# Designing an antibody Fv against a helix-turn-helix protein

The surface this binder covers is mostly helical and rich in charge, with aspartates and glutamates lying among arginines, a glutamine and a pair of threonines. It belongs to a helix-turn-helix protein from Hyphomicrobiales, and the sequence used may be a single domain of that protein.

Target sequence: MSNDNMRNREKKHPHPHPIAIRPQDLADRLGVTRRYVYHLLRHPDTTRRLPAPFKIGRATFWRADEVQEWFDRQAERRLSAWMPS

Starting antibody Fv: VH: EVQLQESGPSLVKPSQTLSLTCSVTGDSIIGGRWSWIRKFPGNKLEYMGYIFLSGITRYHPSLKSRISITRDTSKNQYYLQLNSVTTEDTATYYCARGYPEYWGQGTSVTVSS VL: DIVLTQSPATLSVTPGDSVSLSCRASQSAYGFLHWYQQKSHESPRLLIKYAKESVSGIPSRFSGSGSGTDFTLSINSVETEDFGMYFCQQDFSNPYTFGGGTKLEIK

Modelled complex:
Amino acid sequence: MSNDNMRNREKKHPHPHPIAIRPQDLADRLGVTRRYVYHLLRHPDTTRRLPAPFKIGRATFWRADEVQEWFDRQAERRLSAWMPS
Amino acid sequence: EVQLQESGPSLVKPSQTLSLTCSVTGDSIIGGRWSWIRKFPGNKLEYMGYIFLSGITRYHPSLKSRISITRDTSKNQYYLQLNSVTTEDTATYYCARGYPEYWGQGTSVTVSS
Amino acid sequence: DIVLTQSPATLSVTPGDSVSLSCRASQSAYGFLHWYQQKSHESPRLLIKYAKESVSGIPSRFSGSGSGTDFTLSINSVETEDFGMYFCQQDFSNPYTFGGGTKLEIK
């Protein structure tokens, strides 16, 4: 007996703008594997590396705004002389 | 090519709000990192703050209580608002893009007491 | 805050000399260190990004090295148009900061 609608509980409710991102959530948003997210944490070029996560208990998190800033900074290094879109 | 141009008053009275506009031509402000930087007399540079595509803003902690950086993507402009100015806010103000790799011409602002 | 300390404050050289300008960070900025030139009455000009990456349109006599806390801008065979102020700047963490500058002047 859901408060909303019965048997639609299997449908995922979209999270309204989460303040934090888990490793799988980050992988999904980037369109990569979770393994690749951990590769980005250890990226040999420190200017490409994901920011360090933090822990709550054993769970690993990033702030959503911190990840967005990191991604925007990667994007500004695009190959501007490359062929268009 | 990307060009930035600052505009606004050259003289502001103490306790008032300094408002500056950065007009961008040659590309859209819908991407990148857009900054305000100032140069004090004596050649000291201060990175005041910036705004990203996402709308995330970061401010120098010493300015956080009185600074605001906003944008209007339809006008291809972004703005600095600095409240409660003092003579110590007298500087040349630059808008800038990126690391920065593009800088405006700079605009001199004097806060007269 | 990451404090950037540039040395020397003034460097007097003759055109043709090769020079190195130092920037030391109070804590690691990793590779997030950029170098600028500013001549009188001009806006700063980016010379080197990410400590050592070249910038399109900048003469090859400018090069950068270092990571972490110790960074160097090198100018091989200084030309007369190179005189002016040089700043390092980090964008690793907020607040982003500039060094105090090195004035490169003719001897």

HC and LC mark the binder's heavy and light chains, each numbered sequentially rather than by an antibody convention. Every structure and binding outcome here is computed, and nothing has been measured. Each variant is built on the best design so far, called the baseline, and compared with it.

## HC Ile56Phe + LC Asp91Leu + LC Phe92Met

Is this trio an upgrade over the starting design for binding? No, it is predicted to be a large downgrade.

In the baseline, HC Ile56 rests against target Asp65 and Gln68. LC Asp91 holds target Arg73 through a salt bridge and a backbone hydrogen bond, while LC Phe92 only grazes that arginine. Leucine cannot supply the negative charge, a plausible cost, but the variant has no reliable pose and the three effects cannot be separated.

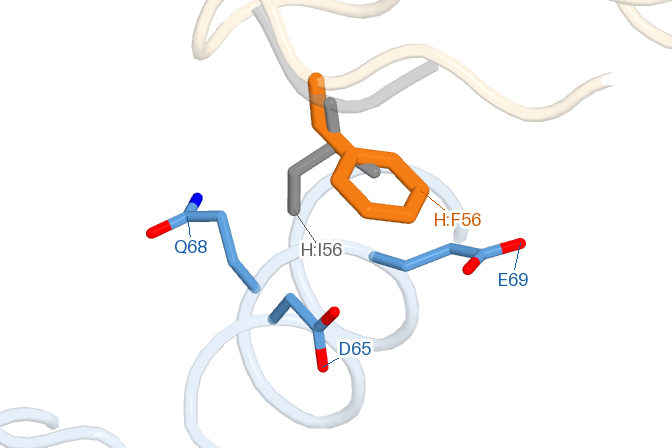
HC Ile56Phe overlaid on the earlier pose near target Asp65, Gln68 and Glu69, with the old side chain gray, the new one orange and target residues blue. The close-ups each come from a single predicted structure, whose polar contacts are dashed; the text counts only contacts that most of the models share.

## LC Asp91Ser

Would LC Asp91Ser tighten or loosen the grip on the target? Loosen it, according to the prediction.

Serine keeps this CDR-L3 position small and polar but cannot form a salt bridge with target Arg73. The variant's own contacts are uncertain. Since the substitution stands alone, however, it suggests that polarity is no substitute for charge here.

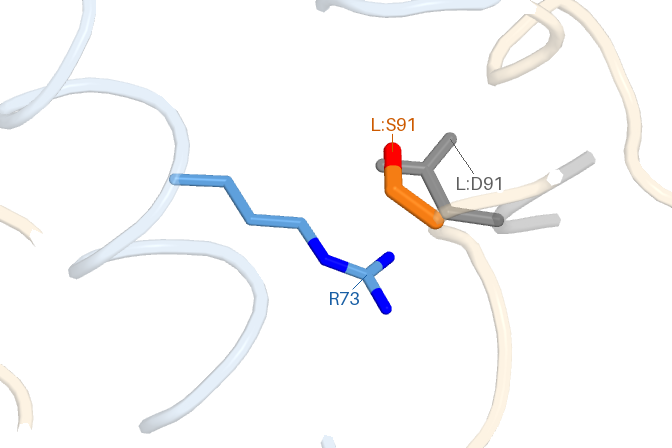
LC Asp91Ser beside target Arg73.

## HC Phe52Ile + LC Tyr50His

Would the binder bind better or worse after these two substitutions? Worse, the modelling suggests.

HC Phe52, in CDR-H2, lies across target Glu69, Asp72 and Arg73, and LC Tyr50, in CDR-L2, meets target Thr47 and Arg77. Broad rings can cover the carbon stems of charged side chains, and both replacements offer less surface. That may explain the decline, though no dependable pose confirms it.

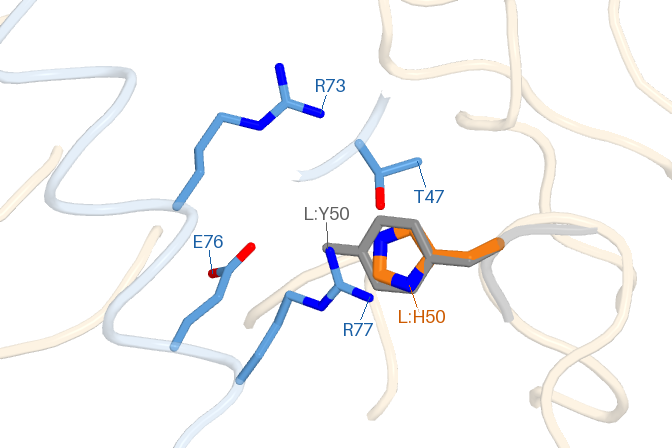
LC Tyr50His overlaid on the earlier pose, with target Thr47, Arg73, Glu76 and Arg77.

## HC Ile29Tyr

Is the effect of HC Ile29Tyr on affinity enhancing, neutral or detrimental? It is predicted to be enhancing.

The isoleucine in CDR-H1 makes no consistent contact with the target. Tyrosine hydrogen-bonds to target Arg78 and lies against both that residue and Met83. Its longer reach and polar tip probably extend the interface at its edge. This variant becomes the baseline.

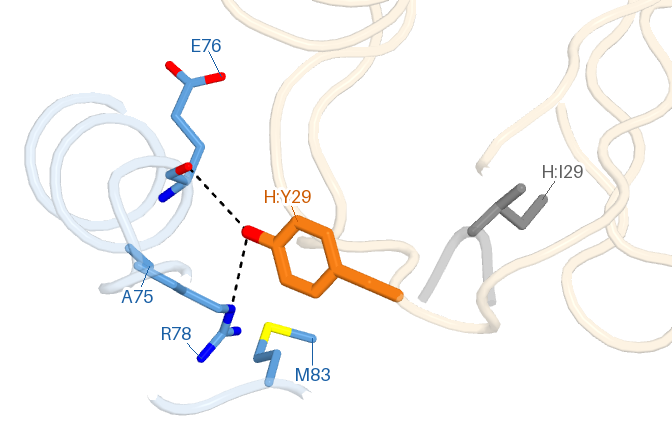
HC Ile29Tyr near target Arg78 and Met83, with the old binder overlaid on the new pose.

## HC Ser54Asn + LC Asp91Asn

Does this pair reduce the binder's affinity for the target? Yes, predicted affinity falls sharply.

HC Ser54, in CDR-H2, sits against target Gln68 and hydrogen-bonds to Asp72. Asparagine may be too bulky there, while at LC 91 it keeps the shape of aspartate but removes the charge facing target Arg73. The variant cannot be placed with confidence, so either or both could be responsible.

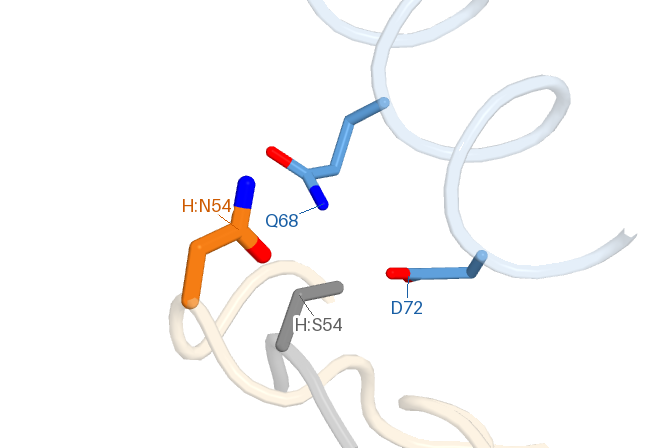
HC Ser54Asn beside target Gln68 and Asp72.

## HC Ile30Thr + HC Thr57Leu

Are these substitutions an upgrade over the baseline for binding? Yes, they are a predicted upgrade.

Neither position, one in CDR-H1 and the other in CDR-H2, touches the target consistently before or after. An effect on loop shape is possible, but the contacts do not explain the gain. Both substitutions are carried forward.

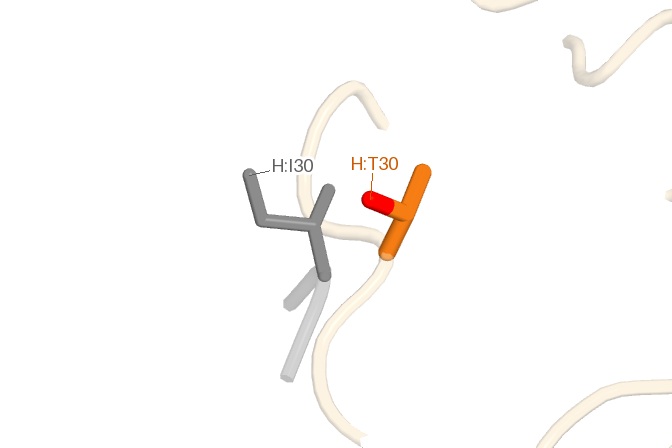
HC Ile30Thr, with no target residue near enough to be drawn.

## HC Tyr29Arg + HC Gly32Asn + HC Ser54Ala

Would this combination tighten or loosen the grip? It is expected to loosen it.

HC Arg29 trades the tyrosine's packing against target Arg78 for a backbone hydrogen bond, and HC Thr30 gains one to the same residue. HC Asn32 bonds to the backbone of target Asp72, whereas glycine only brushed Glu76. Meanwhile, HC Ala54 still meets target Gln68 but lacks the hydroxyl that bonded to Asp72, and HC Arg33 loses a backbone hydrogen bond to target Glu76. The new bonds apparently fail to repay the losses.

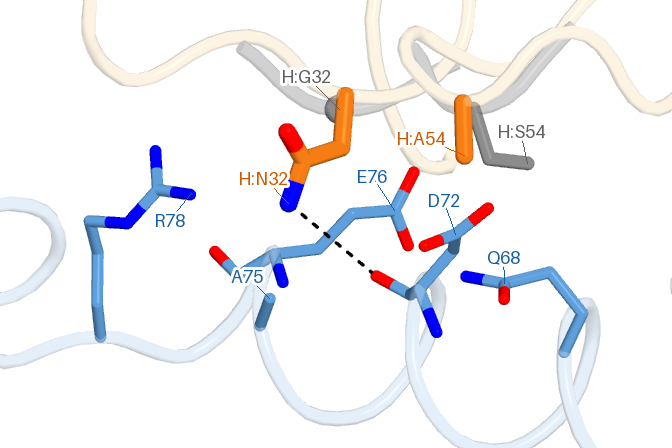
HC Gly32Asn + HC Ser54Ala among target Gln68, Asp72, Glu76 and Arg78.

## LC Tyr50Asp

Would the binder bind better or worse after LC Tyr50Asp? Far worse, by prediction.

Aspartate keeps the contact with target Thr47 and replaces ring packing against Arg77 with a salt bridge. However, LC Glu53 loses its own bridge to that arginine, so one ion pair merely replaces another. LC Glu53 is also no longer near the like charge of target Asp45, but that relief seems too small to make up for the missing ring.

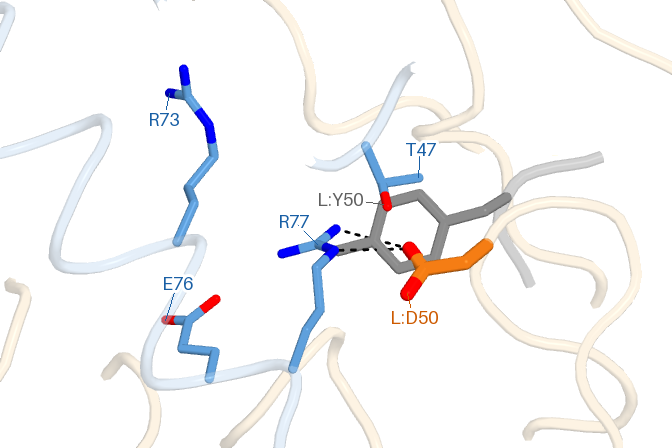
LC Tyr50Asp with target Thr47, Arg73, Glu76 and Arg77.

## HC Ser54Gln + LC Tyr50Trp

How should this pair's effect on affinity be classed: enhancing, neutral or detrimental? Strongly detrimental, as computed.

Both substitutions enlarge residues already touching the target, HC Ser54 at Gln68 and Asp72, and LC Tyr50 at Thr47 and Arg77. Crowding is a reasonable guess, but without a trustworthy pose it cannot be traced to either site.

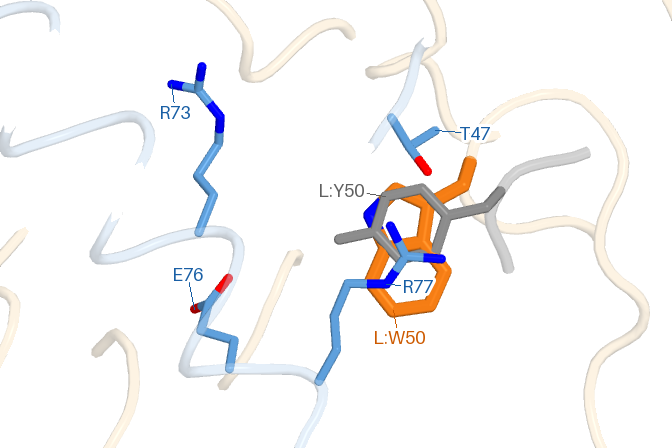
LC Tyr50Trp with target Thr47, Arg73, Glu76 and Arg77.

## HC Phe52Glu

Does HC Phe52Glu reduce affinity for the target? Yes, modelled affinity decreases.

The phenylalanine's contacts with target Glu69, Asp72 and Arg73 disappear, and the binder adopts a different pose in which the glutamate meets target Pro51. Although Arg73 offers a positive charge, the two acids beside it probably make the original site unwelcoming to another carboxylate.

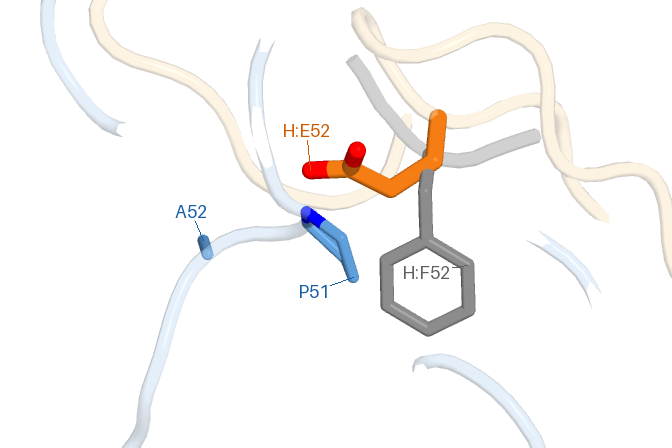
HC Phe52Glu near target Pro51 and Ala52, with the old binder overlaid on the new pose.

## LC Tyr30His + LC Ser56Trp + LC Asp91Trp

Is this set an upgrade for binding? No, the prediction is a downgrade.

LC His30 touches target Thr46 as the tyrosine did, and LC 56 has no lasting contact in either form. LC Trp91 lies against target Arg73 and keeps the backbone hydrogen bond, but the salt bridge is gone. Elsewhere, HC Tyr50 gains a hydrogen bond to target Glu69, while HC Phe52 loses contact with target Arg73 and HC Arg33 loses its backbone bond to target Glu76. The missing charge is again a likely contributor.

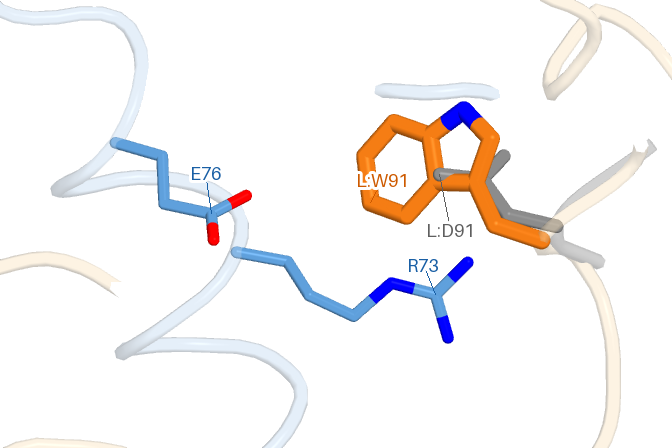
LC Asp91Trp beside target Arg73 and Glu76.

## HC Phe52Tyr

Would HC Phe52Tyr tighten or loosen the grip? Likely neither, as predicted binding is about the same.

The ring stays on target Asp72 but exchanges Glu69 and Arg73 for packing and a hydrogen bond with Glu76. HC Tyr50 takes up target Glu69, touching it and hydrogen-bonding to it. The trade appears even, and the baseline keeps phenylalanine.

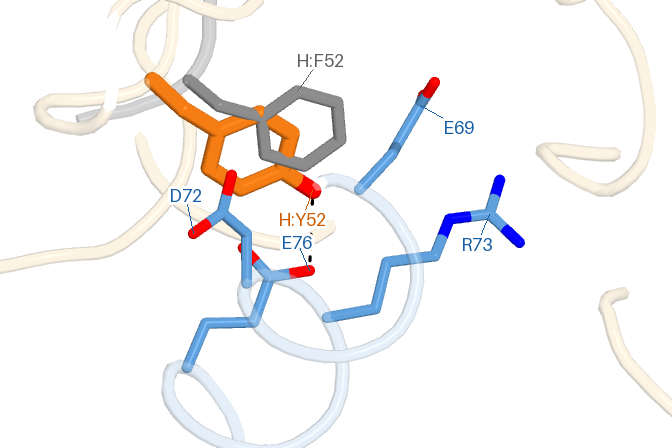
HC Phe52Tyr among target Glu69, Asp72, Arg73 and Glu76.

## LC Ser56Val

Would binding be better or worse after LC Ser56Val? Neither, it is expected to be similar.

This CDR-L2 position forms no stable contact as serine or as valine, so the added hydrophobic surface seems to have nothing to engage. Serine stays.

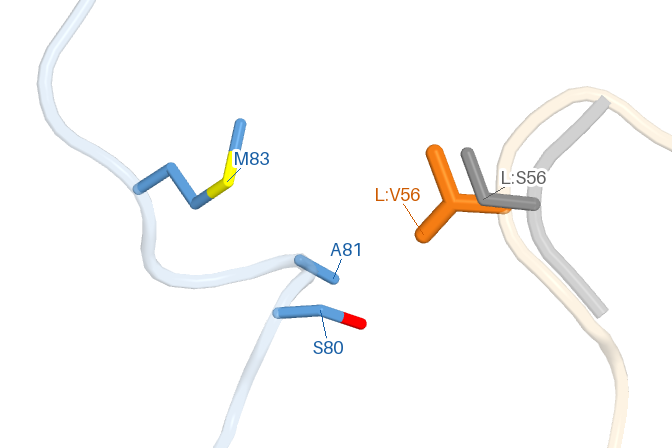
LC Ser56Val with target Ser80, Ala81 and Met83.

## HC Tyr29Leu + LC Leu33Phe

Is this pair enhancing, neutral or detrimental for affinity? Detrimental, in the prediction.

HC Leu29 gives up the tyrosine's contact with target Arg78, and HC Arg33 loses its backbone hydrogen bond to target Glu76. LC 33, in CDR-L1, makes no regular contact either way. Leucine seems to fall short at HC 29 as isoleucine did, although an indirect cost from the LC substitution cannot be excluded.

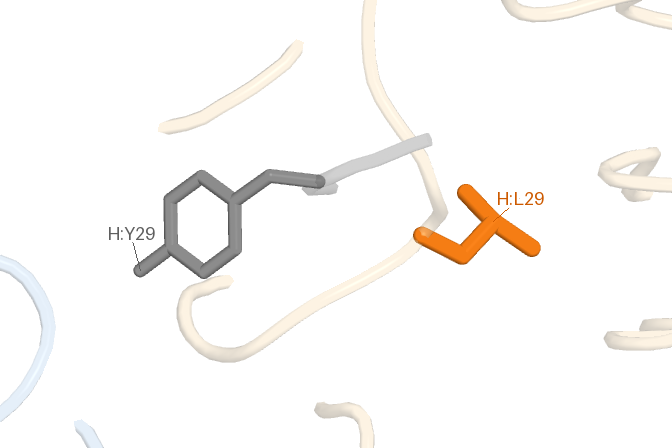
HC Tyr29Leu, with the old binder overlaid on the new pose and no target residue close enough to show.

## HC Gly98Asn + LC Ala29Val + LC Tyr96Phe

Do these substitutions reduce affinity? No, predicted affinity increases.

In CDR-H3, HC Asn98 settles against target Glu76, which glycine scarcely reached. LC 29 remains without a firm contact, and LC Phe96 grazes only target Arg73, where tyrosine also grazed Glu69. HC Tyr50 now packs against and hydrogen-bonds to target Glu69 as HC Phe52 leaves it. Filling the space beside Glu76 may help, but no variant isolates that effect. All three substitutions join the baseline.

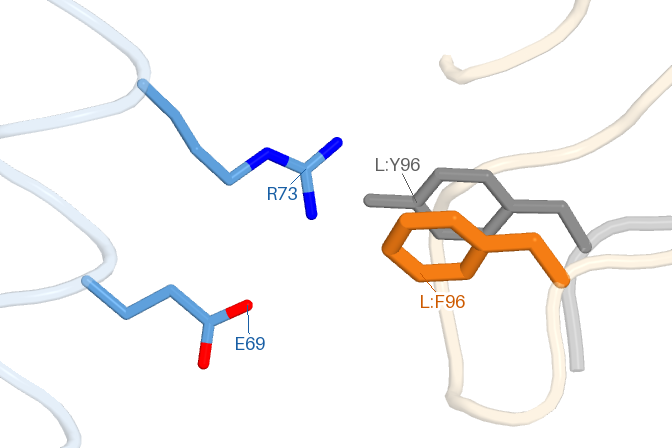
LC Tyr96Phe near target Glu69 and Arg73.

## HC Ile56Val + HC Arg58Ala + HC Asn98Phe

Is this trio an upgrade over the baseline for binding? No, it is computed to be a large downgrade.

In the baseline, HC Ile56 covers target Asp65, Gln68 and Glu69, and HC Arg58 forms salt bridges with both acids. Alanine cannot make those bridges, valine has less reach, and HC Phe98 adds bulk where asparagine met target Glu76. The lost charge is a natural suspect, but the pose is too uncertain to divide the blame.

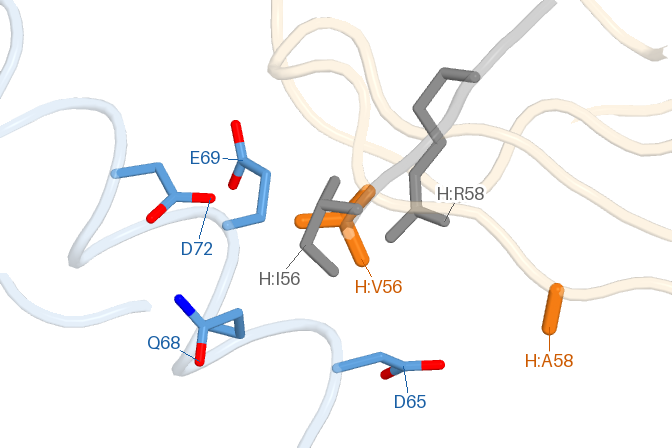
HC Ile56Val + HC Arg58Ala with target Asp65, Gln68, Glu69 and Asp72.

## The resulting design and the target's preferences

The best design carries HC Ile29Tyr + HC Ile30Thr + HC Thr57Leu + HC Gly98Asn + LC Ala29Val + LC Tyr96Phe. It is predicted to bind far better than the start, with moderate confidence in the modelled interface.

Final sequence: VH: EVQLQESGPSLVKPSQTLSLTCSVTGDSYTGGRWSWIRKFPGNKLEYMGYIFLSGILRYHPSLKSRISITRDTSKNQYYLQLNSVTTEDTATYYCARNYPEYWGQGTSVTVSS VL: DIVLTQSPATLSVTPGDSVSLSCRASQSVYGFLHWYQQKSHESPRLLIKYAKESVSGIPSRFSGSGSGTDFTLSINSVETEDFGMYFCQQDFSNPFTFGGGTKLEIK

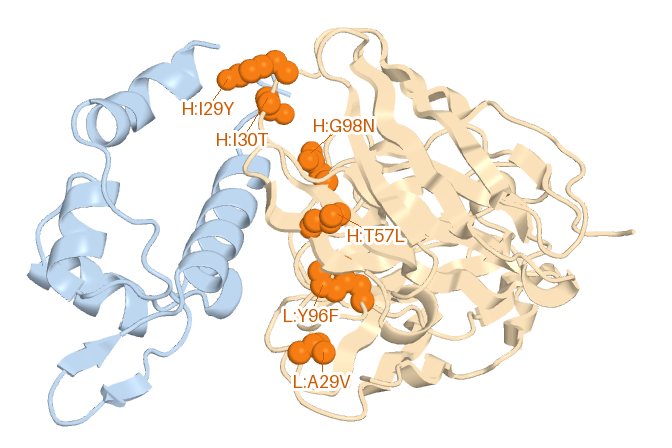
The whole final complex, with the target pale blue, the binder pale orange and side chains that differ from the start as orange spheres.

The predictions favor matching this surface charge for charge. LC Asp91 pairs with target Arg73, LC Glu53 with target Arg77, HC Arg33 with target Glu76, and HC Arg58 with target Asp65 and Glu69. The evidence is firmest for the acid at LC 91, where every variant that removes it fares worse.

They also favor aromatic rings around those pairs: phenylalanine or tyrosine at HC 52, and tyrosine at LC 50. HC Tyr50, HC Tyr99, LC Tyr30 and LC Phe32 supply further packing. A small hydrogen-bonding serine at HC 54 and isoleucine at HC 56 look worth keeping, though both are replaced only in combinations.

The predicted gains come from positions that begin with little or no contact. Tyrosine at HC 29 helps on its own, although its contacts are not among those of the final interface, and asparagine at HC 98 is supported only as part of a group. The predictions argue against removing established salt bridges, replacing the rings at HC 52 or LC 50 with acids and, less certainly, enlarging HC Ser54.